# An antibody Fv against a Bradyrhizobium spike base protein

The starting design is an antibody Fv that sits on its target, a Bradyrhizobium spike base protein of the RCAP_Rcc01079 family, mainly through its heavy-chain loops. All structures and binding outcomes here come from computation, and none has been measured.

Target: MAPRPGAALRGDTTGIRSAAAVDISSTDATLTNITRGLYVGVSGNVVVQFSDDADSATVTLKNLVAGVWHPIQVQKIIKSGTTATDIVAGY

Starting design: VH: EVQLVESGGGLVQPGGSLRLSCAASGFSLGGYGMHWVRQAPGKGLEWVAYILGFGVGTSYADSVKGRFTISADTSKNTAYLQMNSLRAEDTAVYYCARFSVGFDRDDDDFYALGLDYWGQGTLVTVSS VL: DIQMTQSPSSLSASVGDRVTITCRASQSTVNYVAWYQQKPGKAPKLLIYSTSRLESGVPSRFSGSRSGTDFTLTISSLQPEDFATYYCQQQYGATLTFGQGTKVEIK

In silico complex, binder last:
């Protein structure tokens, strides 16, 4: 079972110190480091594998809010099912 | 103890320029959406501009687009609003405010928290 | 462009009254509405976020709801400290839009 972000996270993205664009136009994105947060430019869902996910397990995160950091720690962004765009990973 | 403190307001002639500052403490502004919201005397709230830290995104109200520029310096934990070509209708108290999100773990669903912290405001008066 | 039409623009009420303020979104794409209270000379204060969720420290007499494109702030039993101006705010993408405000005055 993949670990999940805490329900009590209140937009707290303390610790993000850098950002890099995520490209899933052709394939899933395996991130170079576990993220401290995700940004989307256009609202939608993002399909992910969390930092502690043992393997193949995926989770659909719903209704990411455009224009803000979301406090999630993930290692992979999955192309299939992801409807949000302009995704940026924060580290 | 989240705190936002605006500064840089004052009296300026039409066509002039001002730069407003929003100093943040108790959090790192780079992890949040920072907004400027203004309120003309006796009037309601008007959204002005938005920036997400690290230069990820900016947005502006149509009324200020092309004249105002929002920026941030994460090393100083401060957001800025550069206001050029000022007009009388730009006269207002300018607030900075923090926008953030929450997460519902049971549904894997994000939600907006709105503007949860505001500064005290700084007055800009554009008058001949 | 999304507009938030807030009504009434003002109202007079007595302590203990039930007060209802409505914002109508011009488009059904509005998903989130926040409500703010502002007293003269002060910055706005967040009351309700995500349409119906109560901000920490806000009394339970405040509540928010939605029906279609109509968003409602309700004060179940008005208290002396509730005389203020109230604003709704929608978020669509990175853009925010406020209603024009509702001034709640003592009768």
């Amino acid at each position: 079972m993949a670990p999940r972000p805490g329900a009590a996270l209140r937009g707290d993205t303390t610790g993000i110190r850098s950002a890099a664009a995520v490209d899933i136009s052709s394939t899933d994105a395996t991130l170079t480091n576990i993220t401290r947060g995700l940004y989307v430019g256009v609202s939608g869902n993002v399909v992910v594998q969390f930092s502690d996910d043992a393997d193949s397990a995926t989770v659909t995160l719903k209704n990411l809010v455009a224009g803000v950091w979301h406090p999630i720690q993930v290692q992979k962004i999955i192309k299939s099912g992801t409807t949000a765009t302009d995704i940026v990973a924060g580290y | 103890e989240v705190q936002l403190v605006e500064s840089g307001g004052g009296l300026v002639q039409p066509g002039g320029s001002l730069r407003l500052s929003c100093a943040a403490s108790g959090f790192s502004l780079g992890g949040y959406g920072m907004h400027w919201v203004r309120q003309a005397p006796g009037k309601g709230l008007e959204w002005v501009a938005y920036i997400l830290g690290f230069g990820v995104g900016t947005s502006y109200a149509d009324s200020v687009k092309g004249r105002f520029t929002i920026s941030a310096d994460t090393s100083k934990n401060t957001a800025y609003l550069q206001m050029n070509s000022l007009r009388a209708e730009d006269t207002a108290v300018y607030y900075c405010a923090r926008f953030s999100v929450g997460f519902d773990r049971d549904d894997d669903d994000f939600y907006a928290l709105g503007l949860d912290y505001w500064g005290q405001g700084t007055l800009v008066t554009v008058s001949s | 462009d999304i507009q938030m039409t807030q009504s009434p623009s003002s109202l007079s009420a007595s302590v203990g009254d039930r007060v209802t303020i409505t914002c109508r979104a011009s488009q059904s794409t509005v998903n989130y509405v926040a409500w703010y209270q502002q007293k003269p000379g002060k910055a706005p204060k967040l009351l309700i976020y995500s349409t119906s969720r109560l901000e920490s420290g806000v009394p339970s007499r405040f509540s928010g709801s939605r029906s279609g494109t109509d968003f409602t702030l309700t004060i179940s039993s008005l208290q002396p400290e509730d005389f203020a101006t109230y604003y709704c705010q929608q978020q669509y993408g990175a853009t925010l839009t406020f209603g024009q405000g509702t001034k709640v005055e003592i009768k």

Numbering is sequential along each chain. In CDR-H3, heavy-chain Phe110 rests against target Leu61, Leu64, His70 and Ile72, while the loop's backbone hydrogen-bonds to target Lys62. In CDR-H2, heavy-chain Leu52 covers target Tyr39, Val68 and Trp69, and CDR-H1 reaches target Gly11 and Thr13. Each candidate is built from and compared with the baseline, the best design so far.

## Heavy-chain phenylalanine 103 to tryptophan and arginine 105 to tyrosine

Predicted affinity falls with these CDR-H3 replacements. In the baseline, heavy-chain Phe103 lies against target Leu61, and heavy-chain Arg105 grazes target Arg4 and Ala7. The new rings may be hard to accommodate, but no reliable pose is available to check this.

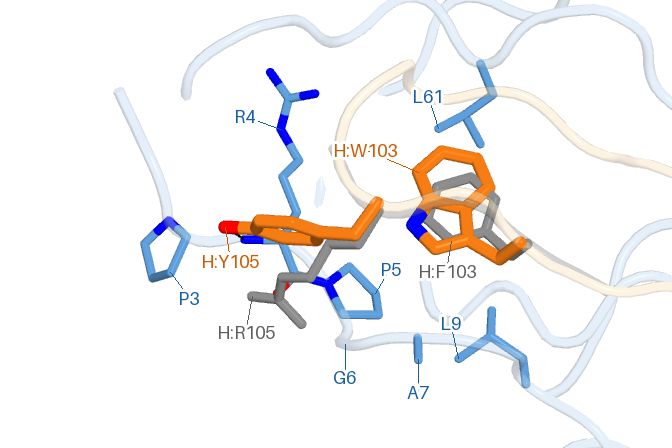
Heavy-chain phenylalanine 103 to tryptophan and arginine 105 to tyrosine, with old side chains gray, new ones orange, and target residues including Arg4, Ala7 and Leu61 blue. Dashes in these pictures mark polar contacts in a single prediction; only those that persist from model to model count as bonds in the text.

## Heavy-chain aspartate 109 to leucine and phenylalanine 110 to tyrosine

This candidate is a far poorer predicted binder. Leucine cannot reproduce the aspartate's hydrogen bond to target Asn63, and tyrosine brings a hydroxyl to a largely nonpolar patch. Either could be costly, though the new geometry is uncertain.

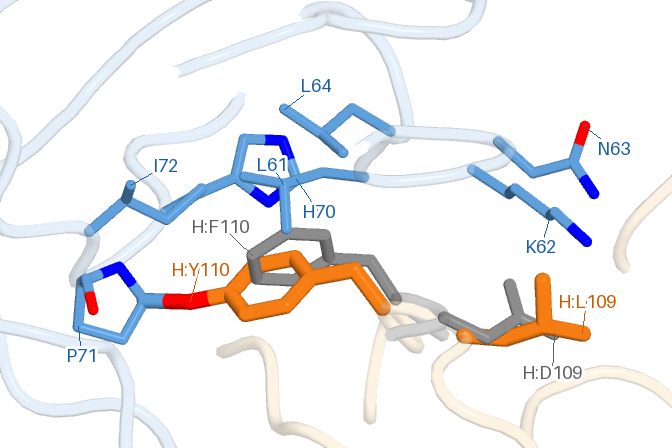
Heavy-chain aspartate 109 to leucine and phenylalanine 110 to tyrosine, near target Leu61, Asn63 and His70.

## Heavy-chain valine 101 to threonine and tyrosine 111 to phenylalanine

The pair underperforms in silico. Heavy-chain Val101 nestles against target Val65, Val68 and His70, whereas heavy-chain Tyr111 only brushes target Val65. Threonine keeps valine's branching but adds polarity, which may suit this surface less well. The candidate cannot be placed reliably.

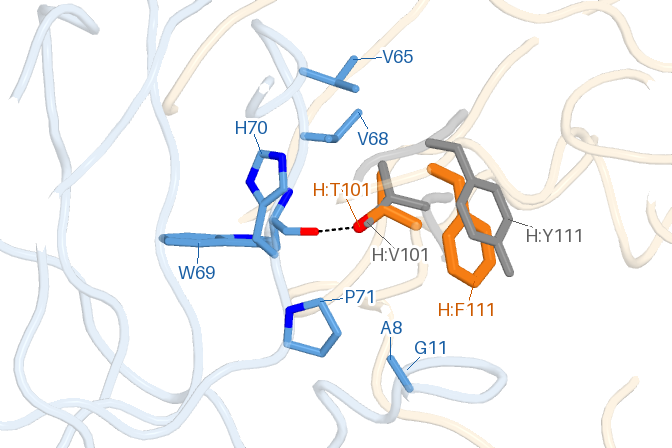
Heavy-chain valine 101 to threonine and tyrosine 111 to phenylalanine, near target Val65, Val68 and His70.

## Heavy-chain tyrosine 50 to aspartate and glycine 53 to asparagine

These CDR-H2 replacements are computed to be strongly unfavorable. The tyrosine hydrogen-bonds to the backbone of target Gly67, and the glycine skims target Trp69. With no dependable pose, we can only infer that aspartate is too short to keep the bond or that asparagine strains the loop.

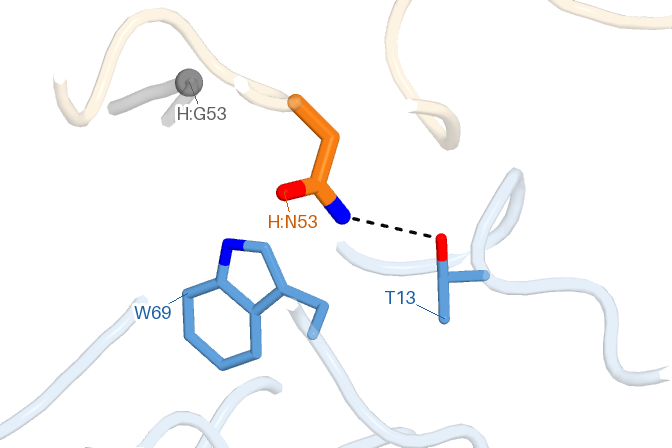
Heavy-chain glycine 53 to asparagine, with target Thr13 and Trp69.

## Heavy-chain glycine 31 to isoleucine and phenylalanine 103 to arginine

Predicted affinity falls sharply, and the binding mode is unresolved. The backbone of heavy-chain Gly31, in CDR-H1, hydrogen-bonds to target Thr13. A branched hydrophobic side chain may fit that polar spot poorly, while arginine puts a charge where a ring meets target Leu61.

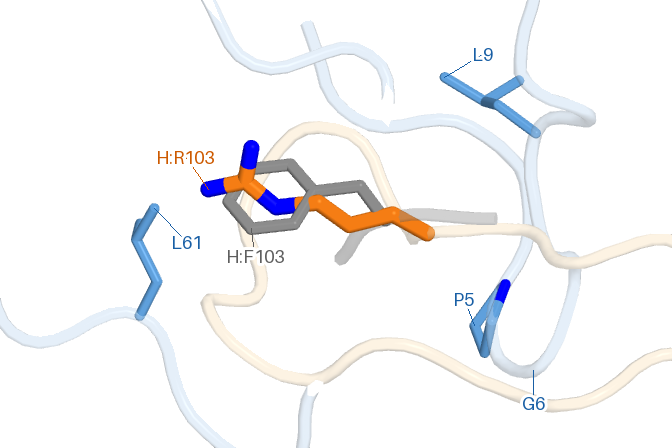
Heavy-chain phenylalanine 103 to arginine, with target Pro5, Leu9 and Leu61.

## Heavy-chain glycine 31 to aspartate, phenylalanine 99 to arginine and aspartate 108 to asparagine

Predicted affinity rises, and all three replacements enter the baseline. Heavy-chain Asp31 lies against target Thr13 and Thr14, hydrogen-bonding to the latter's side chain and backbone. In CDR-H3, heavy-chain Arg99 retains the phenylalanine's contact with target Val68. Heavy-chain Asn108 keeps the backbone bond to target Lys62 but gives up a salt bridge to target Arg4.

The pose shifts, and heavy-chain Tyr32 loses its hydrogen bond to target Gly11. The new polar contacts may outweigh these losses, but no replacement is tested alone.

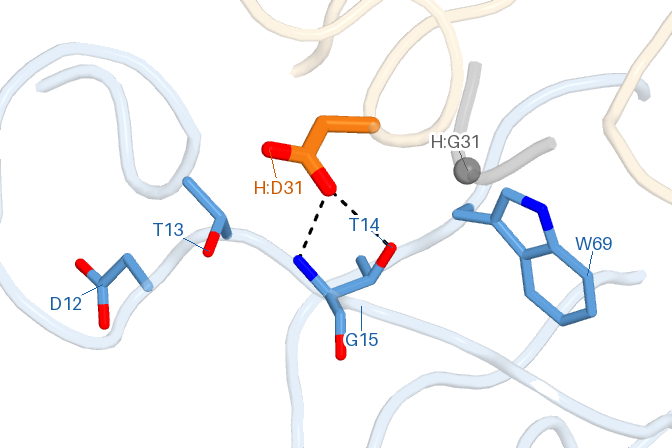
Heavy-chain glycine 31 to aspartate, with target Thr13, Thr14 and Gly15.

## Heavy-chain aspartate 31 to phenylalanine, phenylalanine 110 to leucine and leucine 113 to isoleucine

This combination is predicted to destabilize the complex greatly. It removes the carboxylate that bonds to target Thr14 and the ring that covers target Leu61, Leu64 and His70. Heavy-chain Leu113 scarcely reaches target Arg4, so its replacement seems a less likely cause, although the new contacts are unknown.

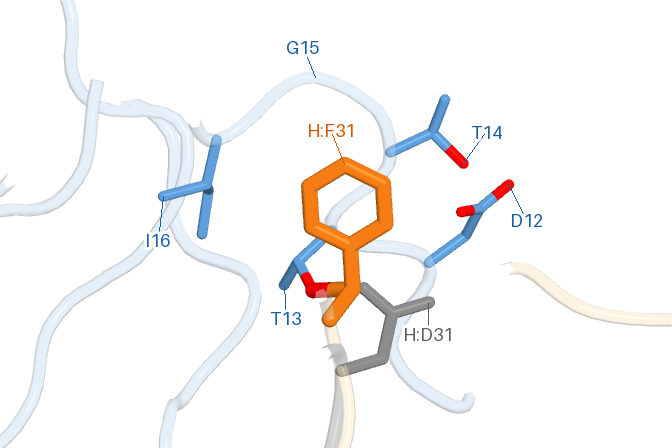
Heavy-chain aspartate 31 to phenylalanine, beside target Thr13 and Thr14.

## Heavy-chain phenylalanine 110 to glutamate and light-chain glutamine 91 to valine

The result is a much poorer predicted binder, without a trustworthy pose. Glutamate would be expensive to strip of water against target Leu61 and Leu64. Light-chain Gln91, in CDR-L3, has no consistent target contact to lose, but could matter indirectly.

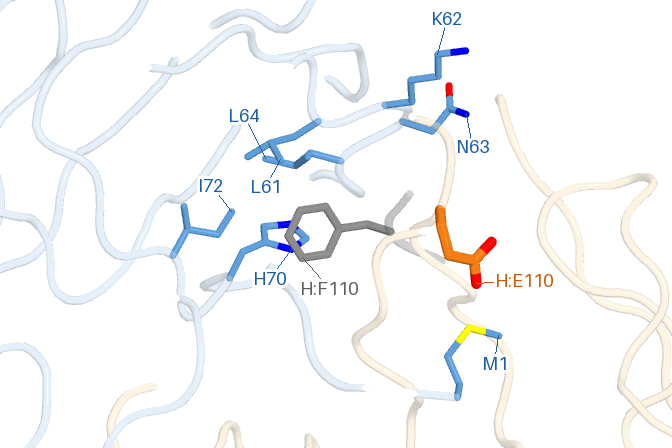
Heavy-chain phenylalanine 110 to glutamate, with target Leu61, Leu64 and His70.

## Heavy-chain phenylalanine 103 to tyrosine and light-chain alanine 94 to methionine

This candidate outperforms the baseline in silico by a wide margin and takes its place. Light-chain Met94 reaches from CDR-L3 to target Tyr39 and Gly67, whereas alanine makes no lasting contact. Heavy-chain Phe103 presses on target Pro5 and Leu61, but the tyrosine only brushes target Pro3, Ala7 and Leu61. Methionine's long, flexible, nonpolar side chain is thus a plausible source of the gain, though the two effects cannot be separated.

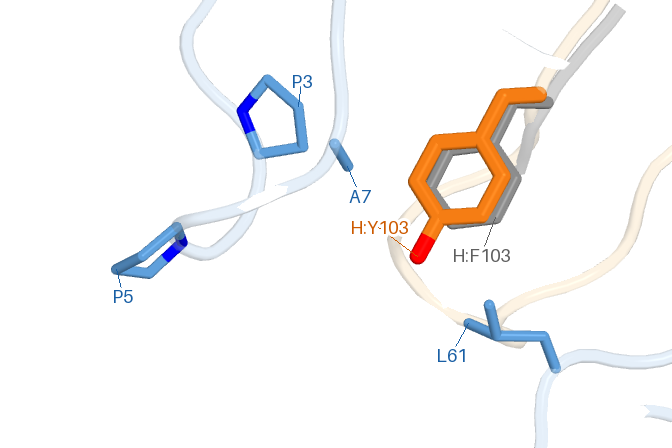
Heavy-chain phenylalanine 103 to tyrosine, with target Pro3, Pro5, Ala7 and Leu61.

## Heavy-chain arginine 99 to lysine and tyrosine 103 to arginine

Together these are computed to be highly unfavorable. In the baseline, heavy-chain Arg99 now hydrogen-bonds to the backbone of target Ala66 as well as touching target Val68. Lysine keeps the charge but may miss that bond, and arginine again replaces a ring near target Leu61. The pose is too uncertain to confirm either explanation.

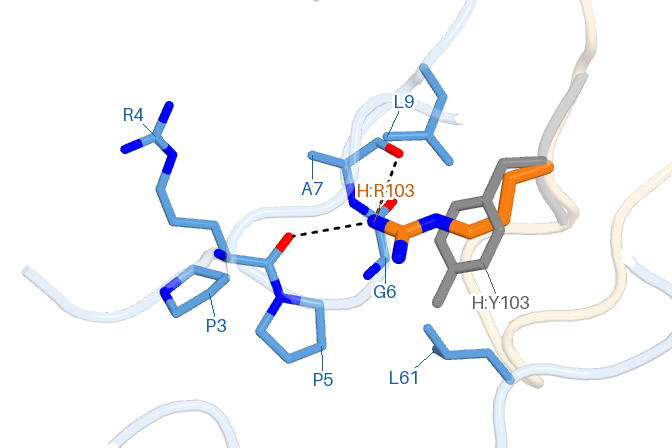
Heavy-chain tyrosine 103 to arginine, with target Pro3, Ala7 and Leu61.

## Heavy-chain glycine 26 to tyrosine and aspartate 109 to glutamate

The pair is predicted to stabilize the complex and is carried forward. Heavy-chain position 26, in CDR-H1, makes no persistent target contact before or after. Heavy-chain Glu109 lies along target Lys62 and Asn63, without the aspartate's hydrogen bond to the latter.

Elsewhere, heavy-chain Asp31 gains a salt bridge to target Arg36, heavy-chain Phe54 reaches target Ser18, and the heavy-chain Phe110 backbone bonds to target Asn63, while heavy-chain Val56 leaves target Tyr39. The benefit may therefore be indirect.

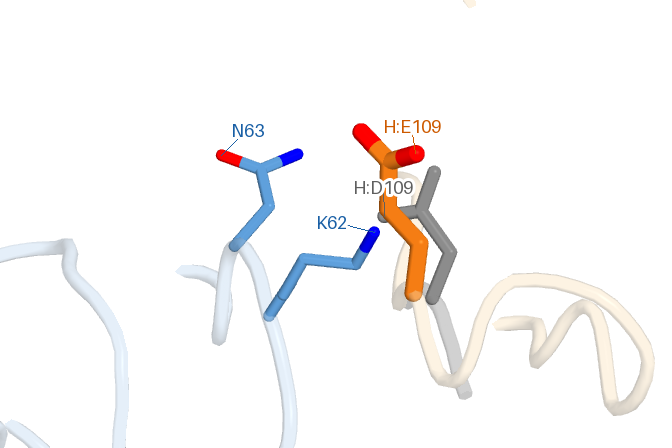
Heavy-chain aspartate 109 to glutamate, beside target Lys62 and Asn63.

## Heavy-chain tyrosine 50 to phenylalanine, phenylalanine 54 to leucine and asparagine 108 to leucine

Predicted affinity falls steeply. Lacking a hydroxyl, heavy-chain Phe50 touches target Gly67 without hydrogen-bonding to it. The smaller heavy-chain Leu54 covers target Ile16 through Ser18 but misses target Ala19, and heavy-chain Leu108 keeps the backbone bond to target Lys62.

The pose shifts: heavy-chain Val56 regains target Tyr39, but heavy-chain Asp31 parts from target Gly15 and Arg36. The lost polar contacts may explain much of the fall.

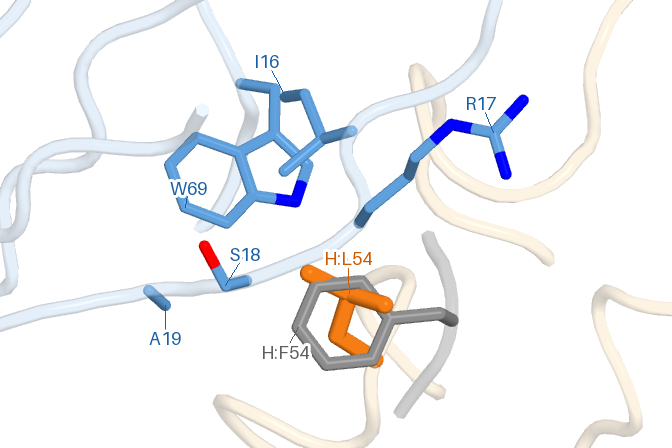
Heavy-chain phenylalanine 54 to leucine, with target Ile16 through Ala19.

## Heavy-chain aspartate 31 to glutamate and phenylalanine 110 to leucine

This candidate markedly underperforms in silico, and its placement is unclear. Heavy-chain Asp31 bonds to target Arg36 and the backbone of target Ile16, a geometry that an extra methylene could upset. Leucine stays hydrophobic but probably fills the patch around target Leu64 less fully than phenylalanine.

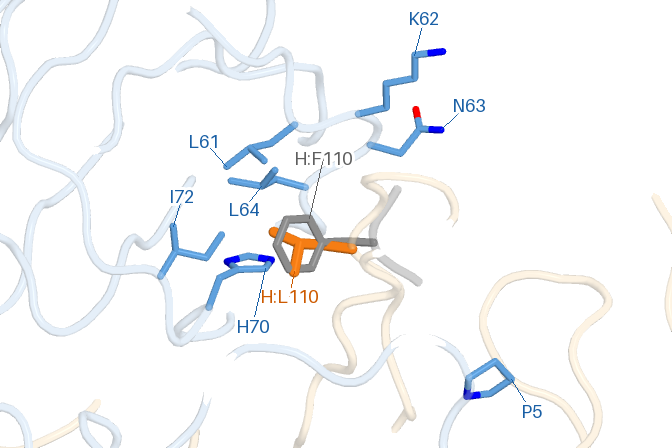
Heavy-chain phenylalanine 110 to leucine, with target Leu61, Leu64, His70 and Ile72.

## Heavy-chain arginine 99 to methionine and phenylalanine 110 to leucine

A far poorer predicted binder results, again with no settled pose. Methionine could touch target Val68 but cannot donate arginine's hydrogen bond to target Ala66. Heavy-chain Leu110 has now accompanied large losses with different partners, suggesting that the ring matters.

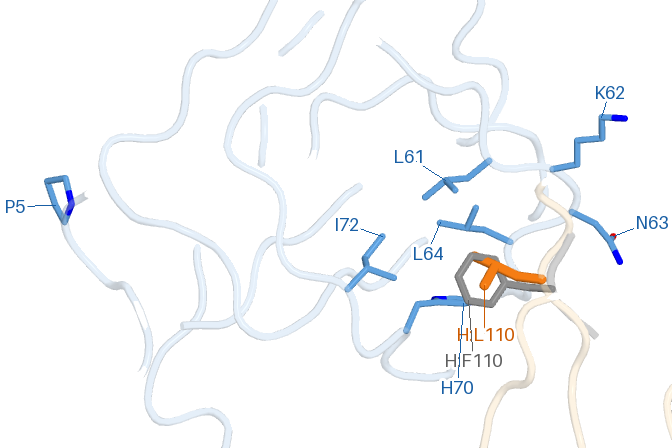
Heavy-chain phenylalanine 110 to leucine, beside target Leu61 through Leu64.

## Heavy-chain glycine 53 to serine and phenylalanine 110 to tyrosine

These replacements are predicted to destabilize the complex severely. Serine, like glycine, only skims target Trp69. Heavy-chain Tyr110 retains target Lys62, Leu64, His70 and Ile72 but loses target Leu61 and the backbone bond to target Asn63.

In the shifted pose, heavy-chain Asp31 loses target Gly15, Ile16 and Arg36. New contacts from light-chain Tyr92 to target Val42 and from light-chain Gly93 to target Gly41 apparently do not compensate.

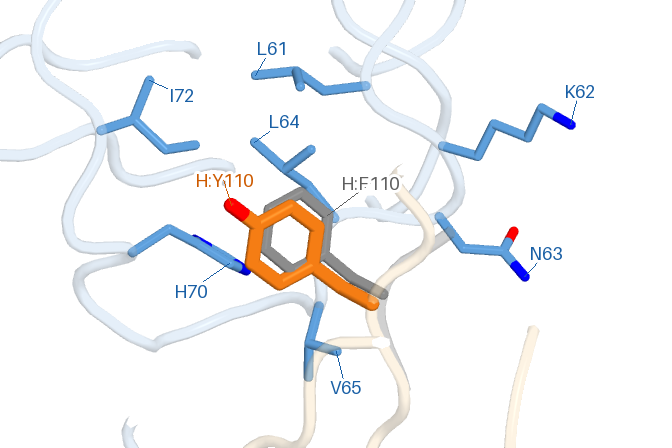
Heavy-chain phenylalanine 110 to tyrosine, with target Leu61, Leu64, His70 and Ile72.

## Heavy-chain phenylalanine 54 to tyrosine and alanine 112 to methionine

The pair is computed to be very unfavorable. Heavy-chain Tyr54 trades contact with target Ala19 for a hydrogen bond to the backbone of target Ile16. In CDR-H3, heavy-chain Met112 touches target Val65 as alanine does, and elsewhere heavy-chain Val56 regains target Tyr39. These modest changes do not explain so large a loss.

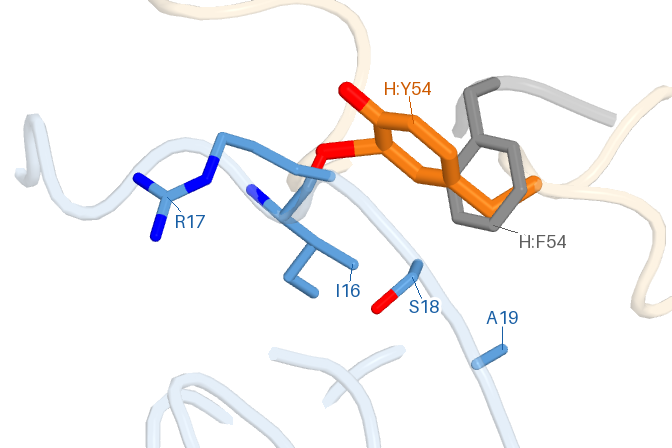
Heavy-chain phenylalanine 54 to tyrosine near target Ile16 through Ala19, with the old binder laid onto the new pose.

## The final design and what the target wants

The best design, a far better predicted binder than the start, is the candidate that adds heavy-chain Tyr26 and Glu109. It also carries heavy-chain Asp31, Arg99, Tyr103 and Asn108, and light-chain Met94, and its interface is modelled with confidence.

Final design: VH: EVQLVESGGGLVQPGGSLRLSCAASYFSLGDYGMHWVRQAPGKGLEWVAYILGFGVGTSYADSVKGRFTISADTSKNTAYLQMNSLRAEDTAVYYCARRSVGYDRDDNEFYALGLDYWGQGTLVTVSS VL: DIQMTQSPSSLSASVGDRVTITCRASQSTVNYVAWYQQKPGKAPKLLIYSTSRLESGVPSRFSGSRSGTDFTLTISSLQPEDFATYYCQQQYGMTLTFGQGTKVEIK

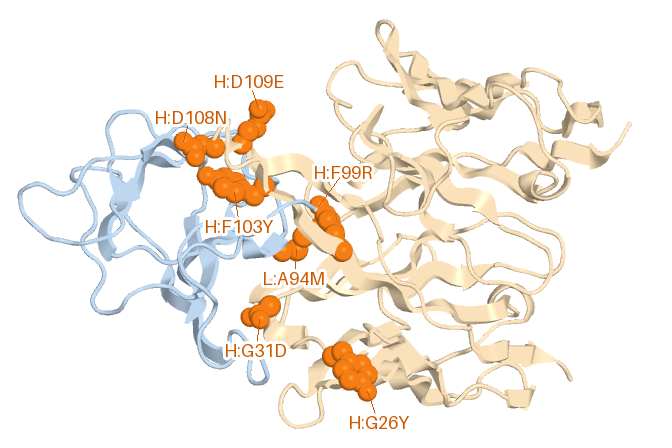
The final complex, with the target pale blue, the binder pale orange and side chains that differ from the start as orange spheres.

Because replacements always come in groups, preferences at single positions are inferences. The predictions favor a hydrophobic center, with heavy-chain Phe110 on target Leu61, Leu64, His70 and Ile72, beside the CDR-H3 backbone bonds to target Lys62. They also favor nonpolar cover nearby: heavy-chain Val101 and Leu52 around target Val68, heavy-chain Phe54 along target Ile16 through Ala19, light-chain Met94 on target Tyr39, and tyrosine or phenylalanine at heavy-chain position 103.

Around this center, they favor polar groups with the appropriate reach: heavy-chain Asp31 for target Arg36, heavy-chain Tyr50 for the target Gly67 backbone, and heavy-chain Arg99 for the target Ala66 backbone. They disfavor combinations that disturb these bonds, put arginine or tryptophan at heavy-chain position 103, or exchange heavy-chain Phe54 or Phe110, even for residues as similar as tyrosine and leucine.